Mutating a minibinder against a dienelactone hydrolase family protein

A cysteine at the very end of the target's chain marked one edge of the binding site, which otherwise consisted of loops and the tip of a helix. The target was a dienelactone hydrolase family protein from an uncultured Pseudoteredinibacter species, possibly a single domain of it, and the binder was a 90-residue minibinder.

Target sequence: MRIIIAADIFGKTDALGDLAASLPFATEVISPYTDSELKFHDEQEGYDYFSEYVGIETYANRLLKHILESSEPVMLIGFSVGAAAVWYLAGHNNLNNVISGIGFYGSQIRHAREVEPSFPIHLVFPESEEHFCVNTLIKDVSKYQTVSVERSAYLHGFMNRRSANFNAEAYEIYLQKLKQKINEMC

Starting binder sequence: SMKEQARELIRLLRAKDYEGARRLAEEVAAYLKEQRGAPASPDVKVLRSVMLTAIQLFFKTGNPENFRRRLESLVRALEANEARERAAAQ

Backbone model:
């Protein structure tokens, strides 16, 4: 089995590399960017660059290429725009070697809620979002039989060390939940 | 074997024998659940979980094309694992 992590707008950070190294299967972090020297001063600069030069569809296509490199079973983990890219993938193709996906605070899923995922996806939502009603999005995606949901007591970016909303307690809780879900495959 | 069971399910699905496929899938799922405590390599345990997940997804969605394609992918993964085990034994 392979694990693929779809990064947030900061791409392939040391923190995500450490997360990947802690998992029991070969884990690859996929950045939305091809330029490894690309760095952002803050979240807004990163989001602006992502929105202008990448976008969810392009990011999902990058993930697709990595998934198709082998027939080995794959588990997907996505954060923020990475979670939305995983969602986008699941609705567009028959990714038959993808066992499941887990997405954290994929706020941009709200723009694609009409798509039914072709593989099981577990979505972890923040307690609230500034720009839309989380309960409405949960309701809309929960209608699909392939979707399970969990609402956390934490805010968007609670797993991201570069976010103002980073929460060390939440990080440890959800890291252990990730490891537990992965170990249940054994 | 799990590979033989997957191939028979594929045959039933291609023949559009969906009731037969459902009955066999129920038997296979029960067997795989019984095997969860049995000794096996981590790779084999993952492949058991993949098959069980594919069956459970079929029961939930009723989508025979998705099920067939997942079973075909599983057979390829089983063949690749067998090839790795043969290479490691040399």
């Amino acid at each position: 089995m392979r694990i693929i992590i779809a990064a947030d707008i900061f791409g392939k950070t040391d923190a995500l590399g450490d997360l990947a190294a802690s998992l029991p299967f070969a884990t690859e972090v996929i950045s939305p960017y091809t330029d490894s020297e690309l760095k952002f001063h803050d979240e807004q600069e990163g989001y602006d660059y992502f929105s202008e030069y990448v976008g969810i569809e392009t990011y999902a296509n990058r993930l697709l290429k990595h998934i198709l490199e082998s027939s080995e079973p794959v588990m997907l983990i996505g954060f923020s725009v990475g979670a939305a890219a995983v969602w986008y993938l699941a609705g567009h193709n028959n990714l038959n070697n993808v066992i499941s996906g887990i997405g954290f605070y994929g706020s941009q899923i709200r723009h694609a809620r009409e798509v039914e995922p072709s593989f099981p996806i577990h979505l972890v939502f923040p307690e609230s979002e500034e720009h839309f009603c989380v309960n409405t999005l949960i309701k809309d995606v929960s209608k699909y039989q392939t979707v399970s949901v969990e609402r956390s007591a934490y805010l968007h970016g609670f797993m991201n060390r570069r976010s103002a909303n980073f929460n060390a307690e939440a990080y440890e809780i959800y890291l252990q939940k990730l490891k537990q879900k992965i170990n249940e495959m054994c | 074997s799990m590979k033989e069971q997957a191939r028979e399910l594929i045959r039933l699905l291609r023949a559009k024998d969906y009731e037969g496929a459902r009955r066999l899938a129920e038997e296979v799922a029960a067997y795989l659940k019984e095997q969860r405590g049995a000794p096996a390599s981590p790779d084999v345990k993952v492949l058991r979980s993949v098959m069980l997940t594919a069956i459970q997804l079929f029961f939930k969605t009723g989508n025979p094309e998705n099920f067939r394609r997942r079973l075909e992918s599983l057979v390829r993964a089983l063949e690749a694992n067998e090839a790795r085990e043969r290479a490691a034994a040399q």

All structures and binding changes described here were computed from predicted interfaces, and none was measured.

The starting binder used its third and fourth helices. From helix 3, Lys45 touched target Cys186, Val46 lay against target Met1 and Phe25, Val50 against target Pro73 and Ile99, and Leu57 against target Pro120. Binder Val46 and Ser49 hydrogen-bonded to the backbone of target Met185, and the backbone of binder Lys60 to target Gln145. From helix 4, Asn66 and Arg70 bonded to target loop backbone, while Ser73 and Ala77 rested on target Asn96 and Pro73, respectively. Each variant was made from the best design so far, called the working design.

Ser73Phe, on helix 4, was predicted to strengthen binding. The serine had reached only target Asn96, whereas the phenylalanine also met target Ser71, Glu72, Pro73 and Asn97. Its broad ring probably helped by covering surface between neighbouring loops. Elsewhere, binder Val46 and Thr53 gained packing, and binder Arg70 lost its bond to target Ser118. Phe73 entered the working design.

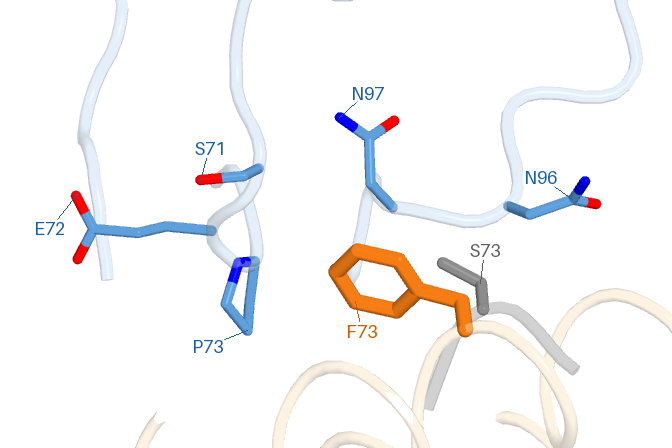
Ser73Phe is shown with the old side chain in gray, the new one in orange, and target Ser71, Glu72, Pro73, Asn96 and Asn97 in blue. In every panel, a dashed line is a polar contact in that particular model; the text goes by what most predictions agree on, which may be fewer bonds.

Arg70Lys, also on helix 4, was predicted to destabilize the complex severely. The arginine had hydrogen-bonded to the backbone of target Leu95 and Val98 and leaned on target Asn96. The lysine variant could not be placed reliably, so its contacts were unknown. Because the positive charge was preserved, the likely loss was arginine's flat guanidinium group, which can bridge separate backbone carbonyls. Arg70 stayed.

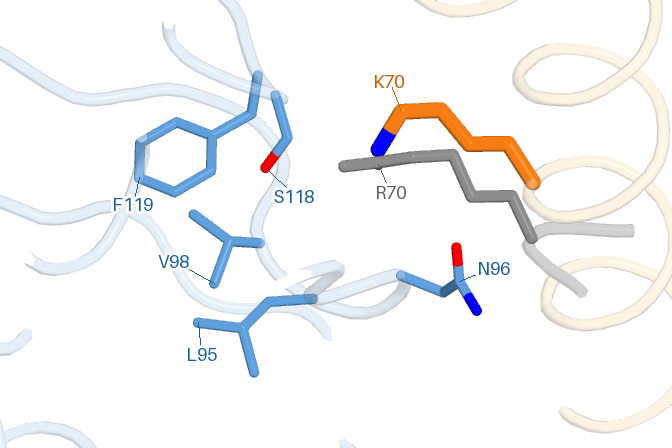
Arg70Lys is shown with target Leu95, Asn96, Val98, Ser118 and Phe119.

Lys45Arg, on helix 3, was predicted to be neutral. Either side chain lay against target Cys186, so the guanidinium apparently found nothing extra to do here. The lysine was retained.

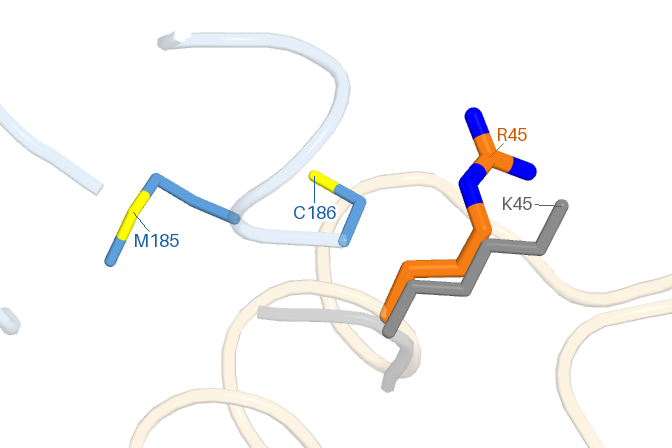
Lys45Arg appears beside target Met185 and Cys186.

With Ser49Tyr, on helix 3, the design was expected to be a stronger binder. The serine's hydrogen bond to the backbone of target Met185 disappeared, but the tyrosine still touched that residue and extended to target Ile99 and Glu184. The wider packing presumably outweighed the lost bond. Binder Arg70 also regained its bond to target Ser118, while binder Thr53 and Lys60 drew away from target Pro120 and Gln145, respectively. Tyr49 was carried forward.

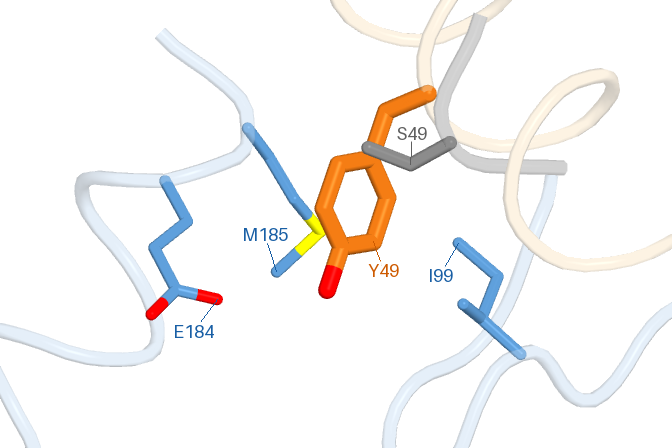
Ser49Tyr is drawn with target Ile99, Glu184 and Met185.

Val50Thr + Arg70Leu + Phe73Tyr was predicted to be strongly deleterious. No dependable arrangement of the complex emerged. The mutations put a hydroxyl where valine had met target Pro73 and Ile99, removed the arginine that bonded to target backbone, and lengthened the ring between the target loops. Given the result with lysine, losing Arg70 was a plausible cause, but the effects could not be separated. None was kept.

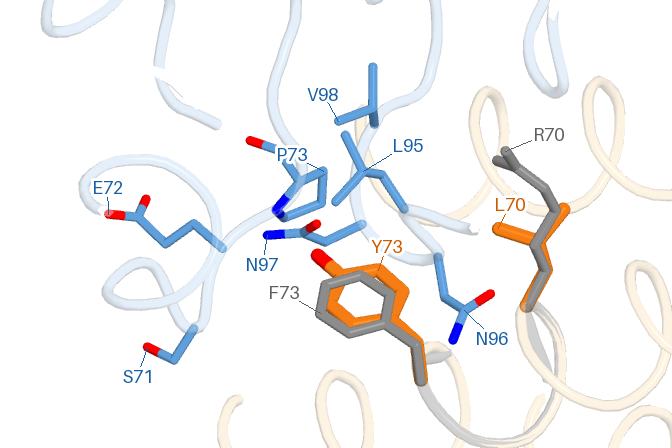
Phe73Tyr and Arg70Leu are laid onto the earlier design's pose, with target Ser71 to Pro73 and Leu95 to Val98.

Phe73Asp was predicted to weaken binding greatly. The phenylalanine had spanned the target loops carrying Pro73 and Asn96, and with aspartate the binder's position became uncertain. A short carboxylate would cover less surface and might be repelled by target Glu72. The variant was discarded.

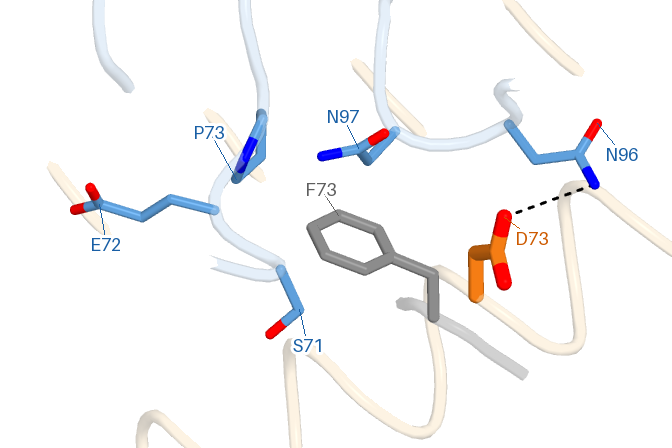
Phe73Asp is shown among target Ser71, Glu72, Pro73, Asn96 and Asn97.

Leu47Ile, on helix 3, was predicted to diminish binding. The leucine had only grazed target Pro73, and the isoleucine made no consistent contact with the target. So small a difference did not explain the result, and Leu47 remained.

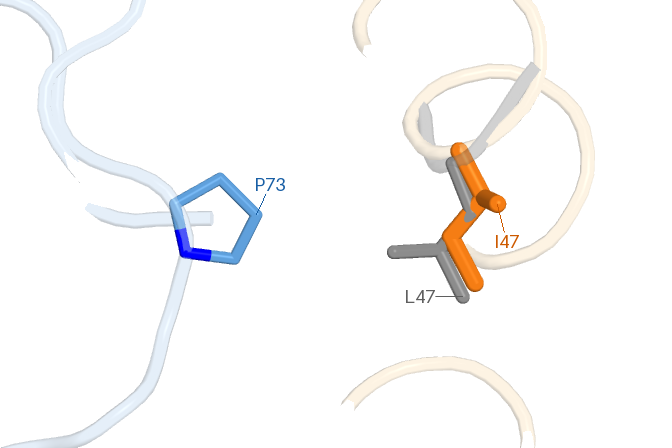
Leu47Ile is drawn with target Pro73.

Tyr49Lys + Thr53Ala + Phe73Ser was predicted to be neutral overall. Binder Ser73 again reached only target Asn96, and Ala53, on helix 3, lost the threonine's contact with target Ile99. Binder Lys49, however, hydrogen-bonded to the backbone of target Glu184 and Cys186 while staying against Met185. Among other shifts, binder Lys60 gained a bond to the backbone of target Gln145, and binder Arg70 lost its bond to target Leu95. New polar contacts may have offset the missing rings, although no mutation could be credited individually. The working design was unchanged.

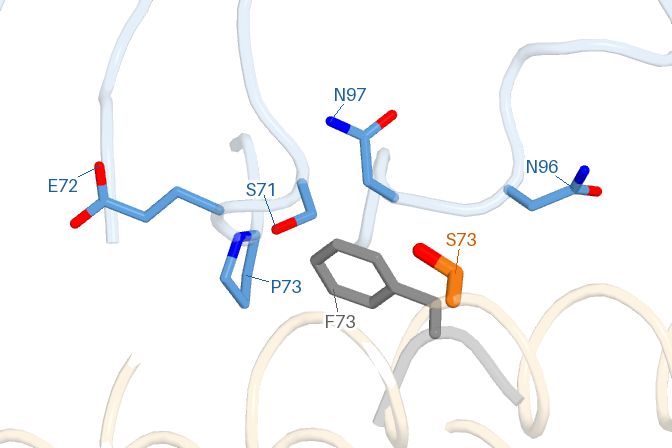
Phe73Ser appears with target Ser71, Glu72, Pro73, Asn96 and Asn97.

Tyr49Phe was expected to give neither a stronger nor a weaker binder. Phenylalanine met target Ile99, Glu184 and Met185 just as tyrosine had, suggesting that the ring mattered and the hydroxyl added little. Tyr49 stayed in place.

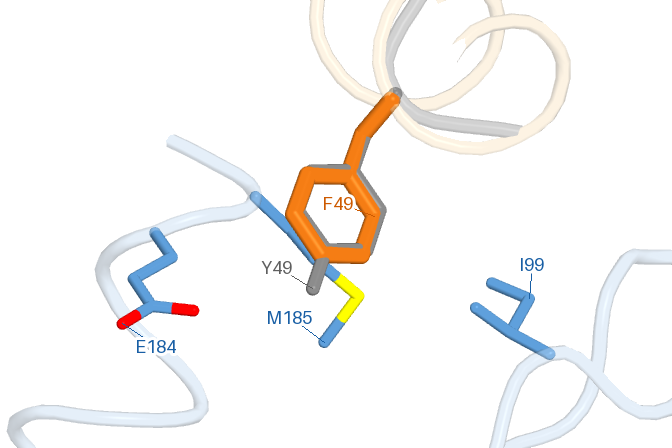
Tyr49Phe is shown with target Ile99, Glu184 and Met185.

The variant carrying Leu57Tyr, on helix 3, was expected to be a much weaker binder. Tyrosine kept the leucine's contact with target Pro120 and added target Phe119 and Thr146. On helix 4, though, Arg70 lost its bond to target Leu95 and its packing against target Asn96, and Phe73 lost target Glu72. The bulkier side chain may have shifted the whole binder, so that a local gain came at a cost elsewhere. Leu57 was retained.

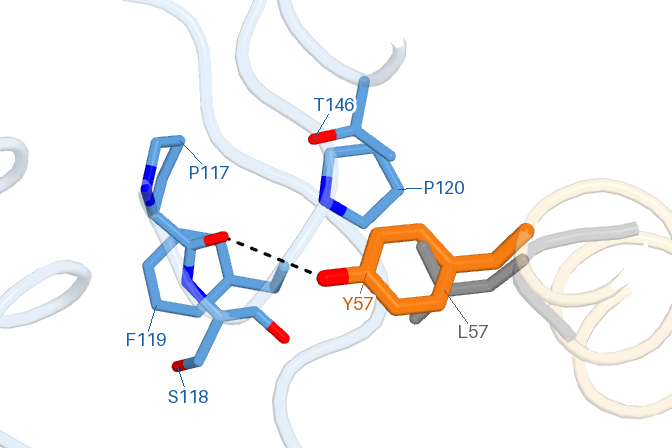
Leu57Tyr is drawn with target Pro117, Ser118, Phe119, Pro120 and Thr146.

Val46Met, on helix 3, was predicted to destabilize the complex. Valine had nestled among target Met1, Phe25 and Pro73, and methionine kept all but Phe25. A compact, branched side chain probably fitted this nonpolar patch better than a long, flexible one. The mutation was dropped.

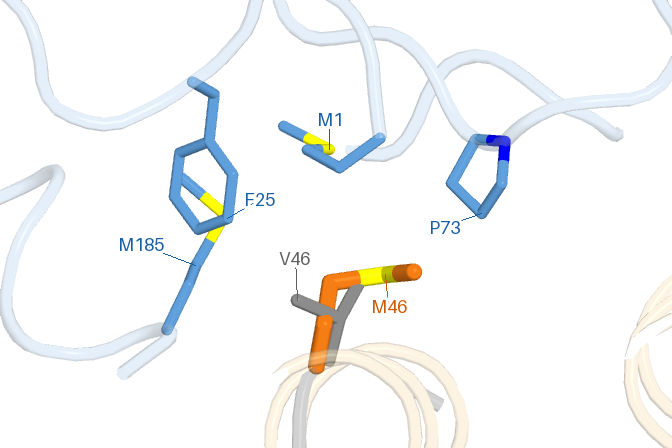
Val46Met appears among target Met1, Phe25, Pro73 and Met185.

For Arg69Ile, on helix 4, the predicted effect was neutral. Isoleucine preserved the arginine's contact with target Asn96 and added target Asn94, to which binder Asn66 also formed a hydrogen bond. Binder Val46 meanwhile lost target Pro73. These changes apparently cancelled or mattered little, and the mutation was not adopted.

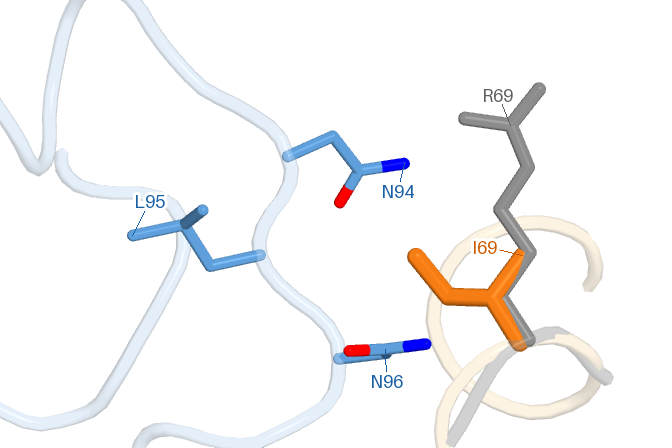
Arg69Ile is shown beside target Asn94, Leu95 and Asn96.

Lys45Arg came up again, now with Tyr49 present, and was once more predicted to be neutral. Arginine touched target Cys186 as lysine had, and binder Lys60 picked up contact with target Gln145 without evident benefit. The working design kept Lys45.

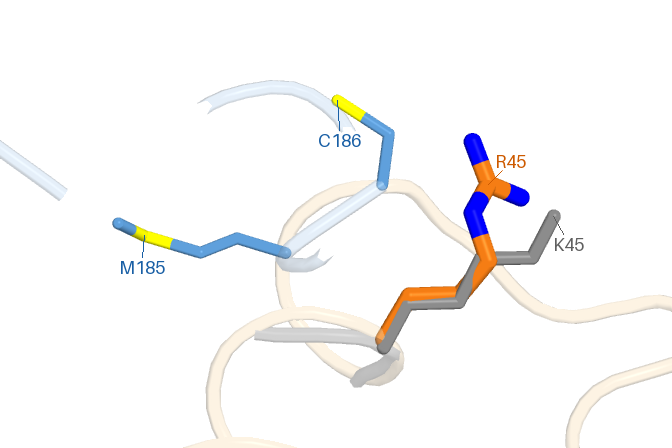
Lys45Arg is drawn with target Met185 and Cys186.

Leu47Arg was predicted to diminish binding sharply. The leucine's faint contact with target Pro73 gave way to no lasting contact, and binder Phe73 lost target Glu72 and Pro73. Since isoleucine had also been unfavorable, Leu47 may have acted indirectly, its particular shape helping to set the binder's helices against each other. It was kept.

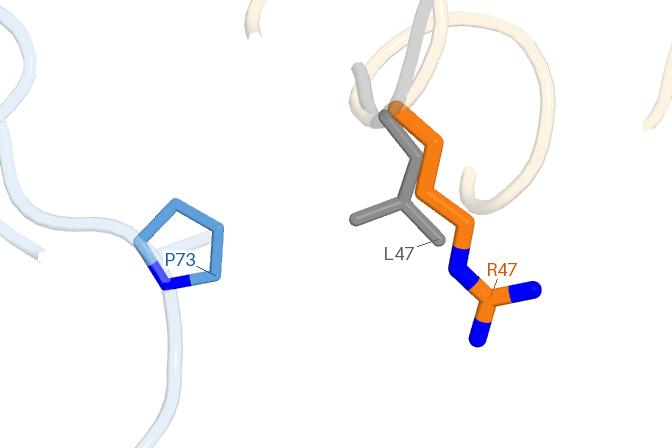
Leu47Arg appears with target Pro73.

Pro42Arg + Lys60Arg + Arg69Gly was predicted to boost binding. On helix 3, Pro42 had made no regular contact, whereas Arg42 hydrogen-bonded to the backbone of target Pro24 and lay against target Phe25 and Cys186. Toward the helix's other end, Lys60 had only brushed target Gln145, whereas Arg60 pressed against it and bonded to its backbone. Gly69 gave up most of the old contact with target Asn96, and binder Thr53 and Arg70 lost their links to target Ile99 and Leu95, respectively. The new arginines plausibly secured both ends of the helix, but no variant isolated either one. All three mutations joined the working design.

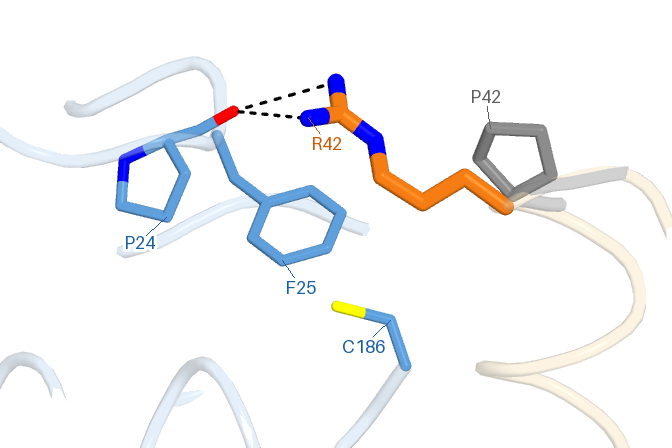
Pro42Arg is shown with target Pro24, Phe25 and Cys186.

Tyr49Phe, repeated in this new background, was predicted to be neutral. Both rings contacted target Ile99, Glu184 and Met185, again implying that the hydroxyl was dispensable. The tyrosine remained.

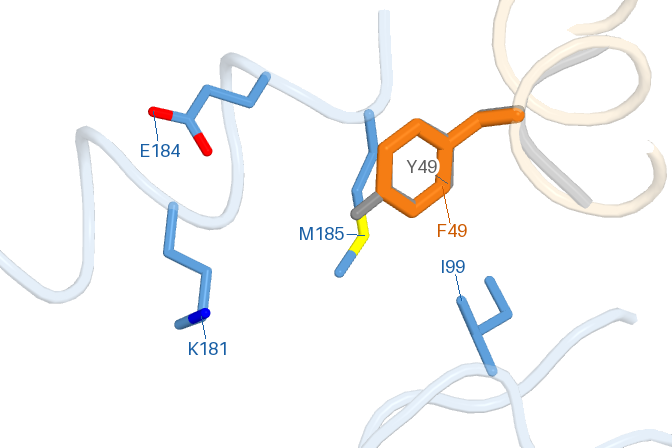
Tyr49Phe appears with target Ile99, Lys181, Glu184 and Met185.

Phe73His was predicted to weaken binding. Histidine kept target Ser71, Asn96 and Asn97 and even hydrogen-bonded to the Ser71 backbone, but it lost target Glu72 and Pro73. The bond apparently did not repay the packing given up by a smaller, more polar ring. Phe73 stayed.

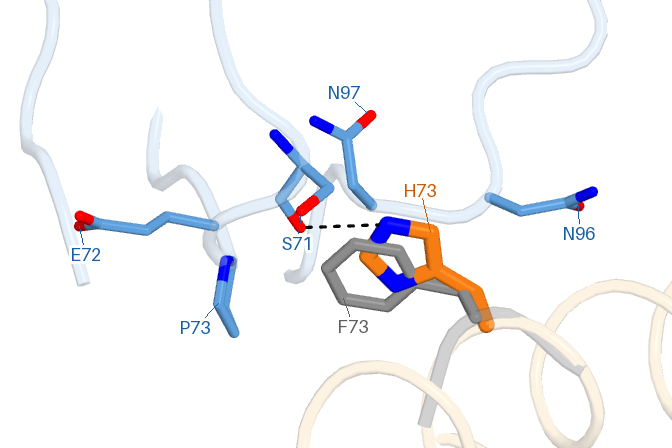
Phe73His is drawn among target Ser71, Glu72, Pro73, Asn96 and Asn97.

Val50Leu, on helix 3, was predicted to leave binding about the same. Leucine kept the valine's contact with target Ile99 but lost target Pro73. Binder Thr53 gained target Pro120, while binder Arg60 let go of target Gln145, which suggested that this contact was not essential. The mutation was not carried forward.

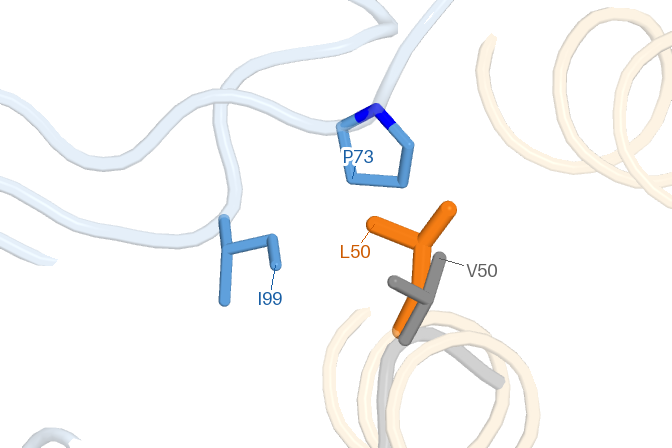
Val50Leu is shown with target Pro73 and Ile99.

The best design overall carried Pro42Arg + Ser49Tyr + Lys60Arg + Arg69Gly + Ser73Phe. It was expected to be a much stronger binder than the starting design, and its interface was predicted with confidence.

Final binder sequence: SMKEQARELIRLLRAKDYEGARRLAEEVAAYLKEQRGAPASRDVKVLRYVMLTAIQLFFRTGNPENFRGRLEFLVRALEANEARERAAAQ

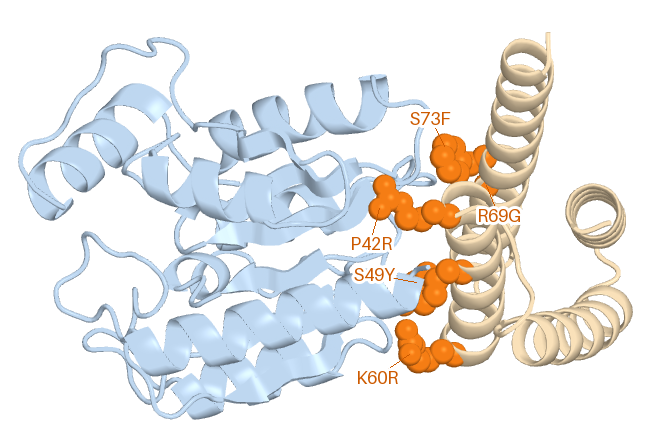
The whole final complex is shown with the target in pale blue, the binder in pale orange, and the side chains that differ from the start as orange spheres.

Against this target, the predictions favored a binder that combined aromatic packing with hydrogen bonds to exposed loop backbone. On helix 4, they favored arginine at position 70, bonding to target Val98 and Ser118, and phenylalanine at 73, spanning the loops around target Pro73 and Asn96. On helix 3, they favored tyrosine or phenylalanine at 49, over target Ile99 and Met185, although a combination containing Lys49 did about as well without the rings at 49 and 73. Aliphatic side chains suited the surrounding binder positions: valine at 46, leucine at 47 and 57, and valine or leucine at 50. Arginines at 42 and 60 were favored as a set with glycine at 69, while position 45 accepted lysine or arginine. The predictions argued against replacing binder Arg70 even with lysine, placing aspartate or histidine at 73, enlarging 46 to methionine or 57 to tyrosine, and changing Leu47, however little of the target it touched.